User: The target is a HEPN domain protein from the Microgenomates group.

Target sequence: MSQKEAVKYWIASAQEDWEVAQSLLKSAKYNHALFFLQLALEKLIKAIHVIRKDESPLYVHNLVLLAQKAGIEFSEKELADLKEISSFNVSARYDSYKRDFYKKATRGFAIEWMKCGENLKIKLTNLLKKHGH

Starting minibinder: EDELIDAFLSYFTEALDELEYLFALRREARKNGRPADEGIEGELQAAFNSNLSRAEKLLKKMDPDDARFFREIFRMKISRARAFA

In silico complex, binder last:
């Protein structure tokens, strides 16, 4: 398993998750669309980590920590957005936060965060292109 | 239905995480010239099998259209992860 093969895995998996997020948004499954948005961004950051460090990324869902470890520079606004998007990856544990998220994940909320996530995805994709991907 | 899909996603993504951890352990062992840790790999394989089984049971409870959608997506993702290892 080469570094190049590992990078291709993360990029392909991220693209799949992005497409799933878009499909779920169209199907009005807003909380689940946002879950896959988080996964898509996570995997793009992991791809960049493997490119730059030639090591396995951390197996966490904290996008800010992952970006720091990958050496990706984000503005303060972008870091705040990544922090909010990290919260969309709620674990299987059933709790009041999960129920509050169902209420918060309205159509308008989901559209706004998908747009925000698309801008972050474009930045990450541009970084990948700079590395020949 | 939302809660059922959330539970499924949790089990299935955890199963994918376990395959990815298995890949990472194998890659690090090869890079460092070390033999595979069969105990840790066995634990990851068992956890993967358990989480996948739980996810499959939840698919059977889903609305048929949702189950078809998620089954196809995760079939492809499992295949990709296994080919990666």
């Amino acid at each position: 398993m080469s570094q190049k093969e590992a990078v291709k895995y993360w990029i392909a998996s991220a693209q799949e998750d992005w497409e799933v997020a878009q499909s779920l948004l169209k199907s009005a499954k807003y909380n689940h669309a946002l879950f896959f948005l988080q996964l898509a961004l996570e995997k793009l950051i992991k791809a960049i980590h493997v490119i730059r460090k030639d090591e396995s990324p951390l197996y966490v869902h904290n996008l800010v920590l992952l970006a720091q470890k990958a050496g990706i520079e984000f503005s303060e606004k972008e870091l705040a957005d990544l922090k909010e998007i990290s919260s969309f990856n709620v674990s299987a544990r059933y709790d009041s936060y999960k129920r509050d998220f169902y209420k918060k994940a309205t159509r308008g909320f989901a559209i706004e965060w998908m747009k925000c996530g698309e801008n972050l995805k474009i930045k990450l994709t541009n970084l990948l292109k700079k590395h020949g991907h | 239905e939302d809660e059922l899909i959330d539970a499924f996603l949790s089990y299935f993504t955890e199963a994918l995480d376990e395959l990815e951890y298995l890949f990472a352990l194998r890659r690090e062992a090869r890079k460092n010239g070390r033999p595979a840790d069969e105990g840790i790999e066995g634990e990851l394989q068992a956890a993967f099998n358990s989480n996948l089984s739980r996810a499959e049971k939840l698919l059977k409870k889903m609305d048929p259209d949702d189950a078809r959608f998620f089954r196809e997506i995760f079939r492809m993702k499992i295949s990709r992860a296994r080919a990666f290892a």

Advisor: The structures and binding effects here, however believable, are all computed rather than measured.

User: Glu3Gln + Ile5Gln + Asp17Glu: good idea or bad idea for predicted binding? Binder Ile5 rests on target Lys29 and His32, while Glu3 and Asp17 only graze the target.

Advisor: Bad idea; predicted binding drops, so the starting design stays the parent. Gln5 keeps only target His32, and Gln3 has no lasting contact. Glu17 hydrogen-bonds to target His61 but approaches the like-charged Glu42. Lost hydrophobic packing or repulsion could be responsible.

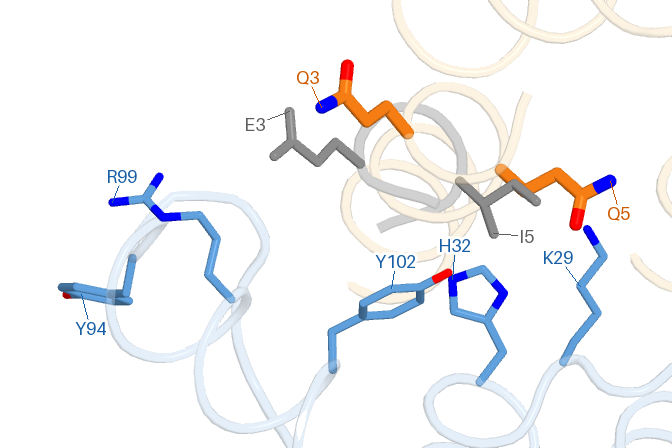
Ile5Gln and Glu3Gln near target Lys29, His32 and Tyr102, with old side chains gray, new ones orange and target residues blue. Each close-up shows one of several predicted models, with close polar atoms joined by dashes; the description keeps to bonds found in a majority of the models.

User: Classify the effect of Asp6Lys + Lys31Arg + Ala83Pro. Asp6 hydrogen-bonds to target Tyr102, Lys31 to target Asp54's backbone, and Ala83 makes no steady contact.

Advisor: Sharply decreased, by prediction. Arg31 keeps its bond, but Lys6 loses its own, and binder Phe84 leaves target Tyr9. Proline may also distort the last helix.

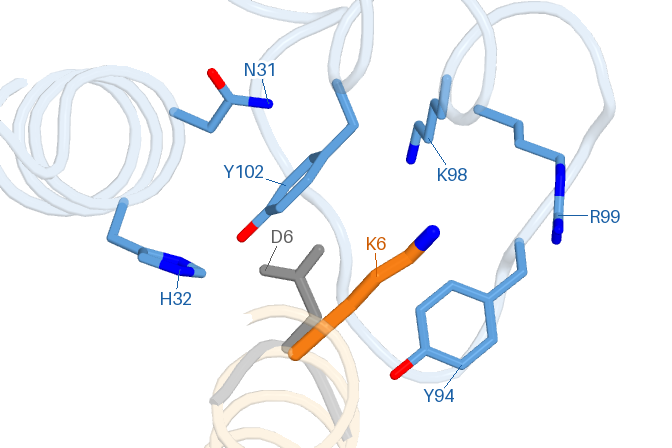
Asp6Lys near target His32, Lys98 and Tyr102.

User: What is expected of Phe23Tyr + Arg30Thr + Lys77Ala? Phe23 lies against target Met1, which Arg30 brushes. Lys77 bonds to target Ser13, Glu16 and Asp17, close to Lys43.

Advisor: Predicted binding is about unchanged, and the parent stays. Tyr23 only skims target Met1, while Thr30 and Ala77 lose contact. Lys77's salt bridges seem dispensable, perhaps because repulsion from target Lys43 offsets them.

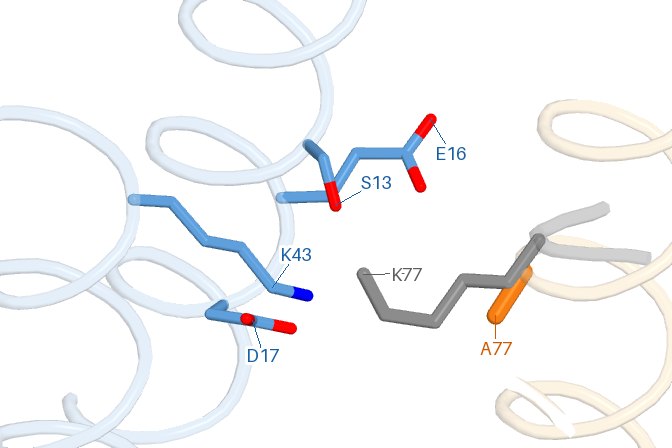
Lys77Ala with target Ser13, Glu16, Asp17 and Lys43.

User: Is Glu20Gln + Tyr21Ile + Arg80Thr expected to hold on as well? Glu20 hydrogen-bonds to target Tyr9 and Tyr59 and touches Trp10. Tyr21 leans on target Tyr59. Arg80 lies along target Tyr9 and Ala12 and salt-bridges Glu16.

Advisor: No, it is predicted to hold far less well. Ile21 and Thr80 lose the target, Gln20 hardly reaches it, and the binder shifts. Both supports around target Tyr9 go at once, which likely matters.

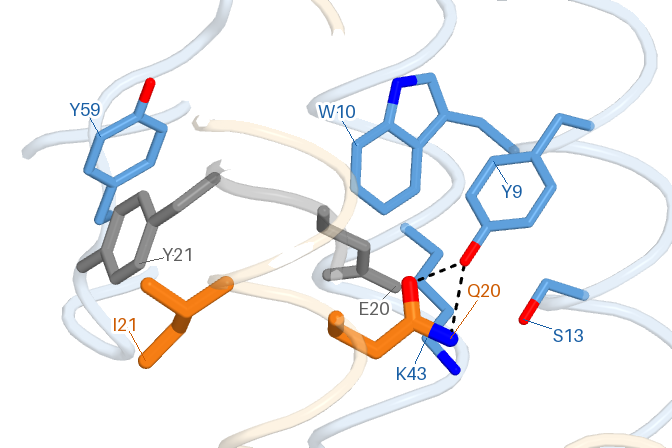
Glu20Gln and Tyr21Ile with target Tyr9, Trp10 and Tyr59.

User: With Glu28Asp + Phe69Leu + Arg80Tyr, would modelled binding suffer? Glu28 grazes target Glu55 and Ser56, Phe69 covers target Val20, Ser23 and Leu24, and Arg80 pairs with target Glu16.

Advisor: Yes, predicted binding suffers badly. Asp28 bonds to target Ser56, but Leu69 keeps only target Leu24. Tyr80 preserves the packing without the salt bridge, hinting that this site wants charge as well as bulk.

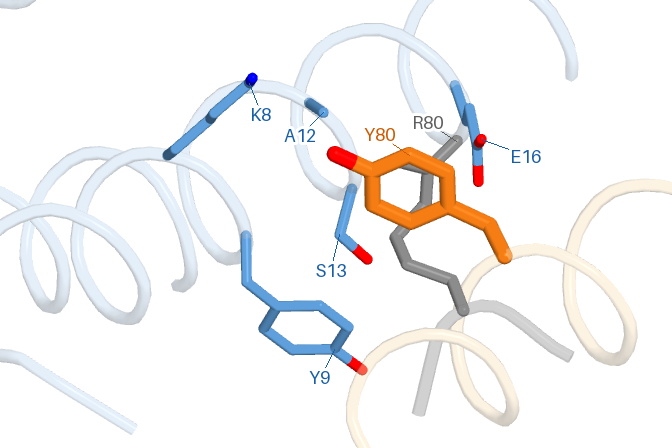
Arg80Tyr with target Tyr9, Ala12 and Glu16.

User: Is Phe12Met + Arg30Gln + Phe84Ala predicted to bind weaker or stronger than the parent? Phe12 has no steady contact, Arg30 brushes target Met1, and Phe84 sits against target Met1, Glu5 and Tyr9.

Advisor: Stronger, by prediction, and it becomes the parent. Gln30 hydrogen-bonds to target Met1's backbone, Ala84 still touches that residue, and Met12 stays clear. The new bond may help, though no swap is isolated. The ring at 84 appears unnecessary.

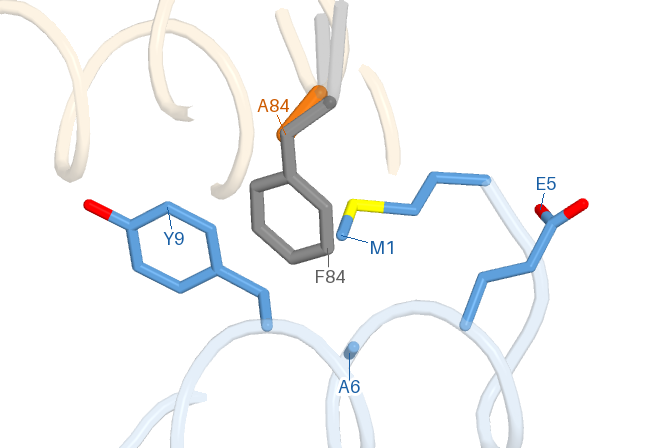
Phe84Ala with target Met1, Glu5 and Tyr9.

User: Good idea or bad: Phe23Ser + Lys31Gln + Phe70Tyr? In this parent, Phe23 touches target Met1 and Tyr9, Lys31 salt-bridges target Asp54, and Phe70 meets target Phe36.

Advisor: Bad idea; computed affinity falls. Tyr70 keeps its contact, but Ser23 scarcely reaches target Met1. Gln31 and binder Arg27 both let go of target Asp54. Losing nonpolar cover and charge pairing together plausibly explains it.

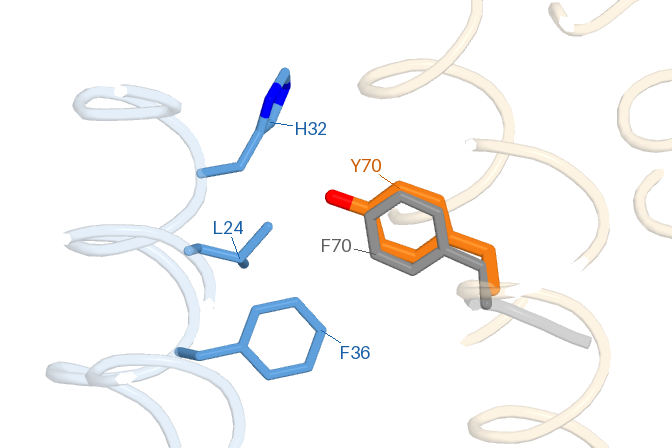
Phe70Tyr with target Leu24, His32 and Phe36.

User: How would you classify Asp2Met + Asp6His + Phe23Pro? Asp2 touches target Tyr102, Asp6 hydrogen-bonds to target His32 and Tyr102, and Phe23 covers target Met1 and Tyr9.

Advisor: Greatly decreased, in the prediction. Met2 adds target Asn31, and His6 reaches target Ala92 and Lys98 but loses the His32 bond. Pro23 keeps only target Met1 and probably disrupts the first helix. Extra contacts need not mean a better design.

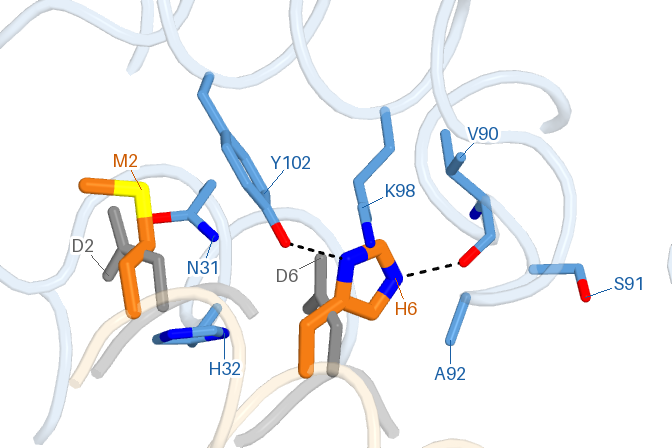
Asp6His and Asp2Met near target Asn31, His32, Val90 and Tyr102.

User: What should I expect from Asp17Phe + Phe23Leu + Ala24Leu? Asp17 skims target His61, Phe23 touches target Met1 and Tyr9, and Ala24 sits against target Tyr59.

Advisor: Diminished binding is expected. Phe17 settles on target Tyr59 and His61, Leu23 loses target Tyr9, and Leu24 moves to target Ser56 and Pro57. Added bulk may crowd this loop.

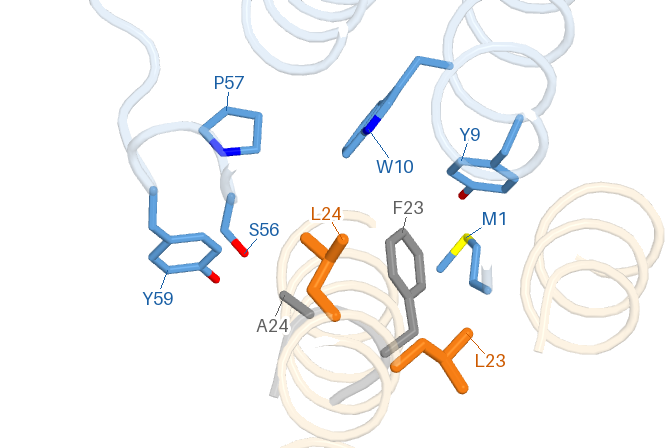
Ala24Leu and Phe23Leu with target Met1, Tyr9, Pro57 and Tyr59.

User: Is Asp17Glu + Phe23Met + Phe70Tyr still predicted to hold on as well? The old residues meet target His61 (lightly), Met1 with Tyr9, and Phe36, respectively.

Advisor: Yes, just as well by prediction, so the parent stays. Glu17 bonds to target His61, and Tyr70 stays on target Phe36. Met23 spans target Met1, Tyr9 and Trp10, so a long, flexible nonpolar chain seems able to replace the ring.

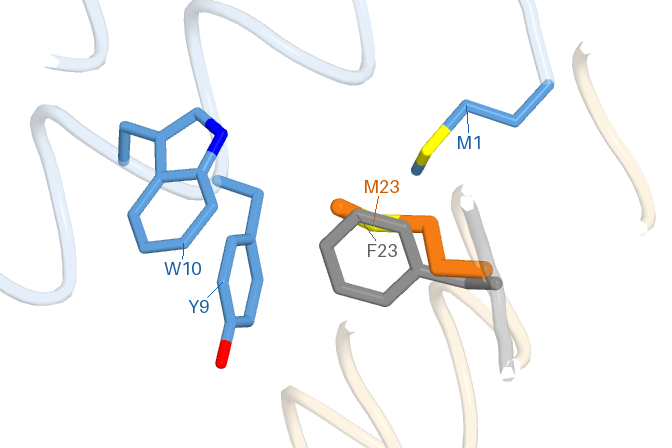
Phe23Met with target Met1, Tyr9 and Trp10.

User: Would Ser10Glu + Tyr21Arg + Phe48Ile hurt computed binding? Ser10 grazes target Val90, Tyr21 leans on target Tyr59, and Phe48, in the middle helix, is off the interface.

Advisor: No, predicted binding holds steady, with no change of parent. Glu10 gains a salt bridge to target Lys98, perhaps too exposed to add much. Arg21 still lies against target Tyr59, and Ile48 stays away.

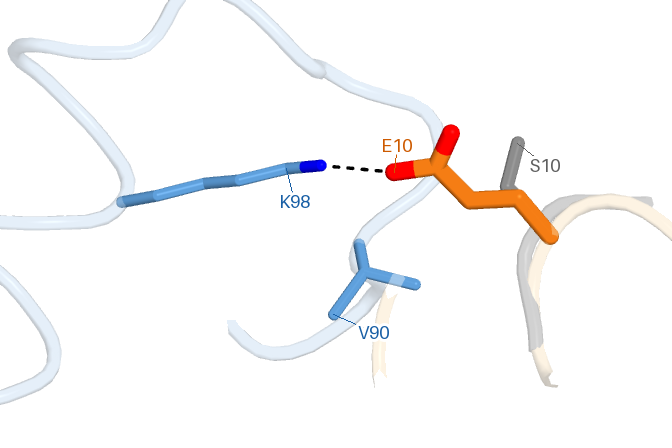
Ser10Glu with target Val90 and Lys98.

User: Is Glu20Asn + Phe23Leu + Ala47Val expected to be weaker or stronger? Glu20 bonds to target Tyr9 and Tyr59 and touches Trp10, Phe23 covers target Met1 and Tyr9, and Ala47 has no contact.

Advisor: Weaker, as modelled. Asn20 loses only the backbone bond to target Tyr59, Leu23 keeps both partners, and Val47 stays clear. That bond also vanishes in the previous round without a net cost, so the contacts explain little.

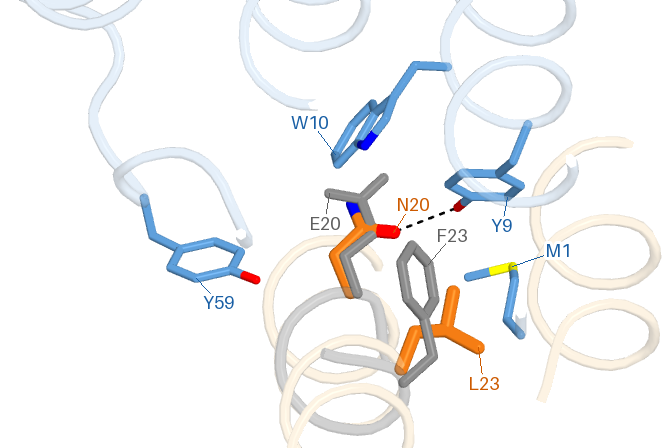
Glu20Asn and Phe23Leu with target Met1, Tyr9, Trp10 and Tyr59.

User: Ser10Asp + Phe23Tyr + Ala24Ile: good or bad? Ser10 brushes target Val90, Phe23 rests on target Met1 and Tyr9, and Ala24 on target Tyr59.

Advisor: Bad; modelled affinity drops steeply. Asp10 bonds to target Ala92's backbone, but Tyr23 and Ile24 make only glancing contact, and binder Glu20 loses target Trp10 and Tyr59. Phe23Tyr appears earlier in a neutral round, so crowding at 24 is a likelier suspect.

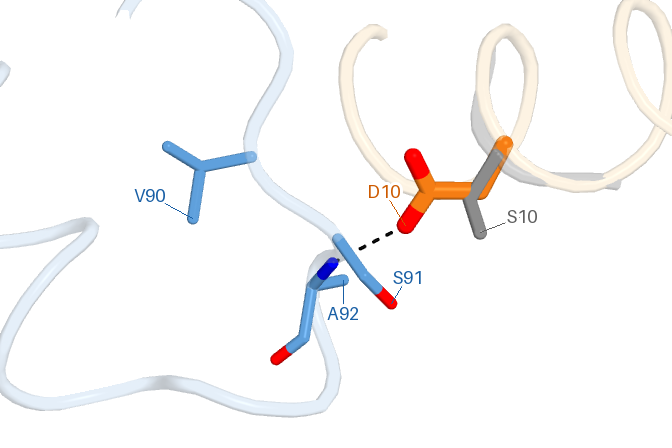
Ser10Asp with target Val90, Ser91 and Ala92.

User: Classify Asp6Glu + Phe69Tyr + Arg80Ile. Asp6 bonds to target His32 and Tyr102, Phe69 covers target Val20, Ser23 and Leu24, and Arg80 holds target Tyr9, Ala12 and Glu16.

Advisor: Predicted binding is much decreased, and the binder repositions. Glu6 loses the bond to target Tyr102, Tyr69 turns to target Ser23 and Ser27, and Ile80 loses contact. Every replacement of Asp6 or Arg80 so far accompanies a large drop, suggesting both are anchors.

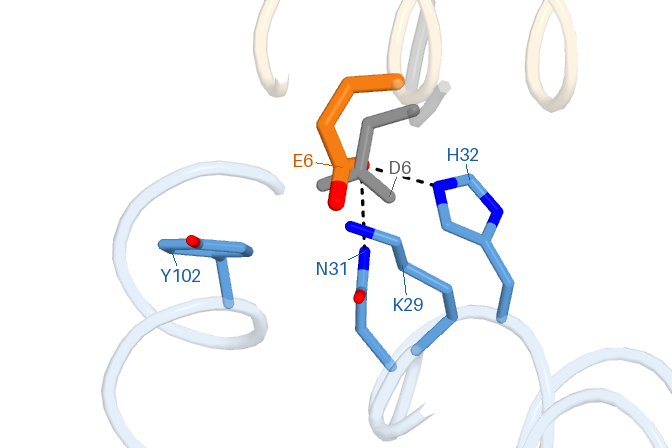
Asp6Glu near target His32 and Tyr102, with the old binder laid onto the new pose.

User: What is the expected outcome of Tyr21Arg + Phe48Ile + Phe69Ile? Tyr21 touches target Tyr59, Phe48 nothing, and Phe69 target Val20, Ser23 and Leu24.

Advisor: Computed binding is roughly unchanged; the parent stands. Arg21 keeps target Tyr59, and Ile48 remains clear. Ile69 only brushes target Leu24, but binder Phe70 moves onto it, perhaps compensating. This points toward position 80, more than 69, in the earlier drops.

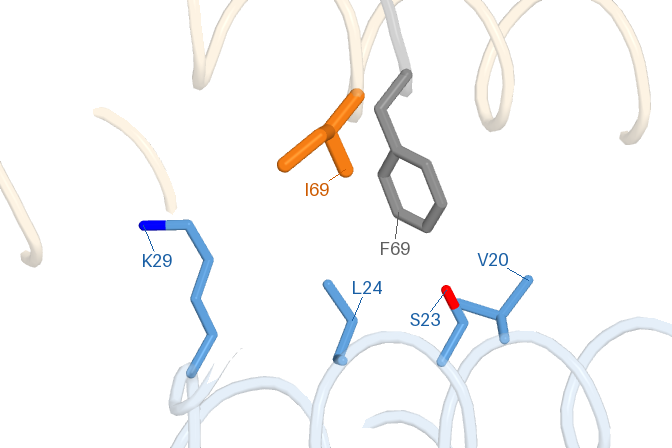
Phe69Ile with target Val20, Ser23 and Leu24.

User: Is Leu16Glu + Tyr21Arg + Ala24Gly expected to hold on as well as the parent? Leu16 has no steady contact, while Tyr21 and Ala24 both rest on target Tyr59.

Advisor: Yes, and predicted to hold even better, so it becomes the parent. Binder Glu16 forms a salt bridge with target Lys43, Arg21 keeps target Tyr59, and Gly24 only skims the loop. Since Tyr21Arg appears in two neutral rounds, the gain plausibly comes from the new charge pair, the extra room at 24, or both.

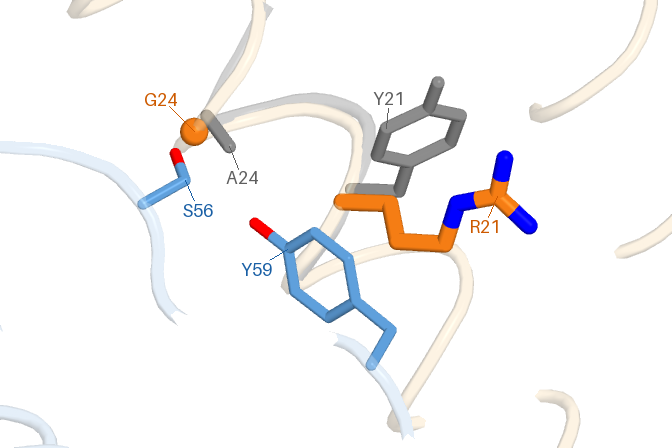
Ala24Gly and Tyr21Arg with target Ser56 and Tyr59.

User: Which design is best overall, and what does this target want?

Advisor: That last parent, which adds Phe12Met + Leu16Glu + Tyr21Arg + Ala24Gly + Arg30Gln + Phe84Ala to the start. It has a confidently modelled interface and is predicted to bind better than the starting design.

Final sequence: EDELIDAFLSYMTEAEDELERLFGLRREAQKNGRPADEGIEGELQAAFNSNLSRAEKLLKKMDPDDARFFREIFRMKISRARAAA

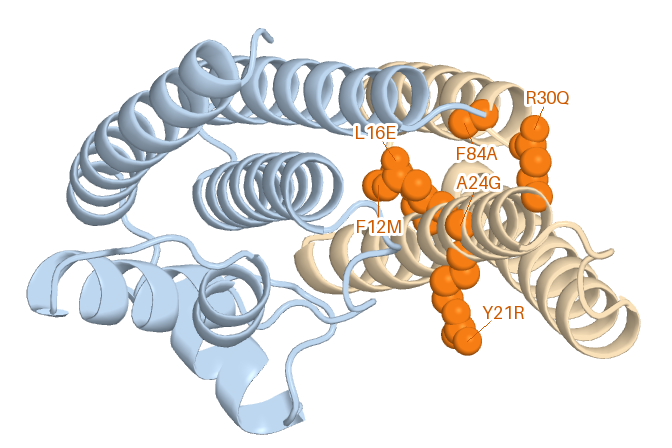
The final complex, with the target pale blue, the binder pale orange and the changed side chains as orange spheres.

The predictions favor a binder gripping with its first and third helices, though swaps made in groups leave individual credit uncertain. The apparent anchors are Asp6, a short acid bonding to target His32 and Tyr102; Glu20, against target Tyr9 and Trp10; and Arg80, long enough to lie along target Tyr9 and charged to pair with target Glu16.

Between them, nonpolar Leu9, Met12 and Ile73 cover target Phe35, Phe36 and Val20, with Phe69 and Phe70 over target Leu24. Position 23 suits phenylalanine or methionine, and 24 suits alanine or glycine. The favored polar partners are an acid at 16 for target Lys43, basic residues at 27 and 31 for target Asp54, and glutamine at 30 for target Met1's backbone. Positions 21, 48, 77 and 84 look more forgiving.

The predictions argue against replacing Asp6 or Arg80, putting an amide at 20, adding bulk at 24, or placing proline in the binding helices.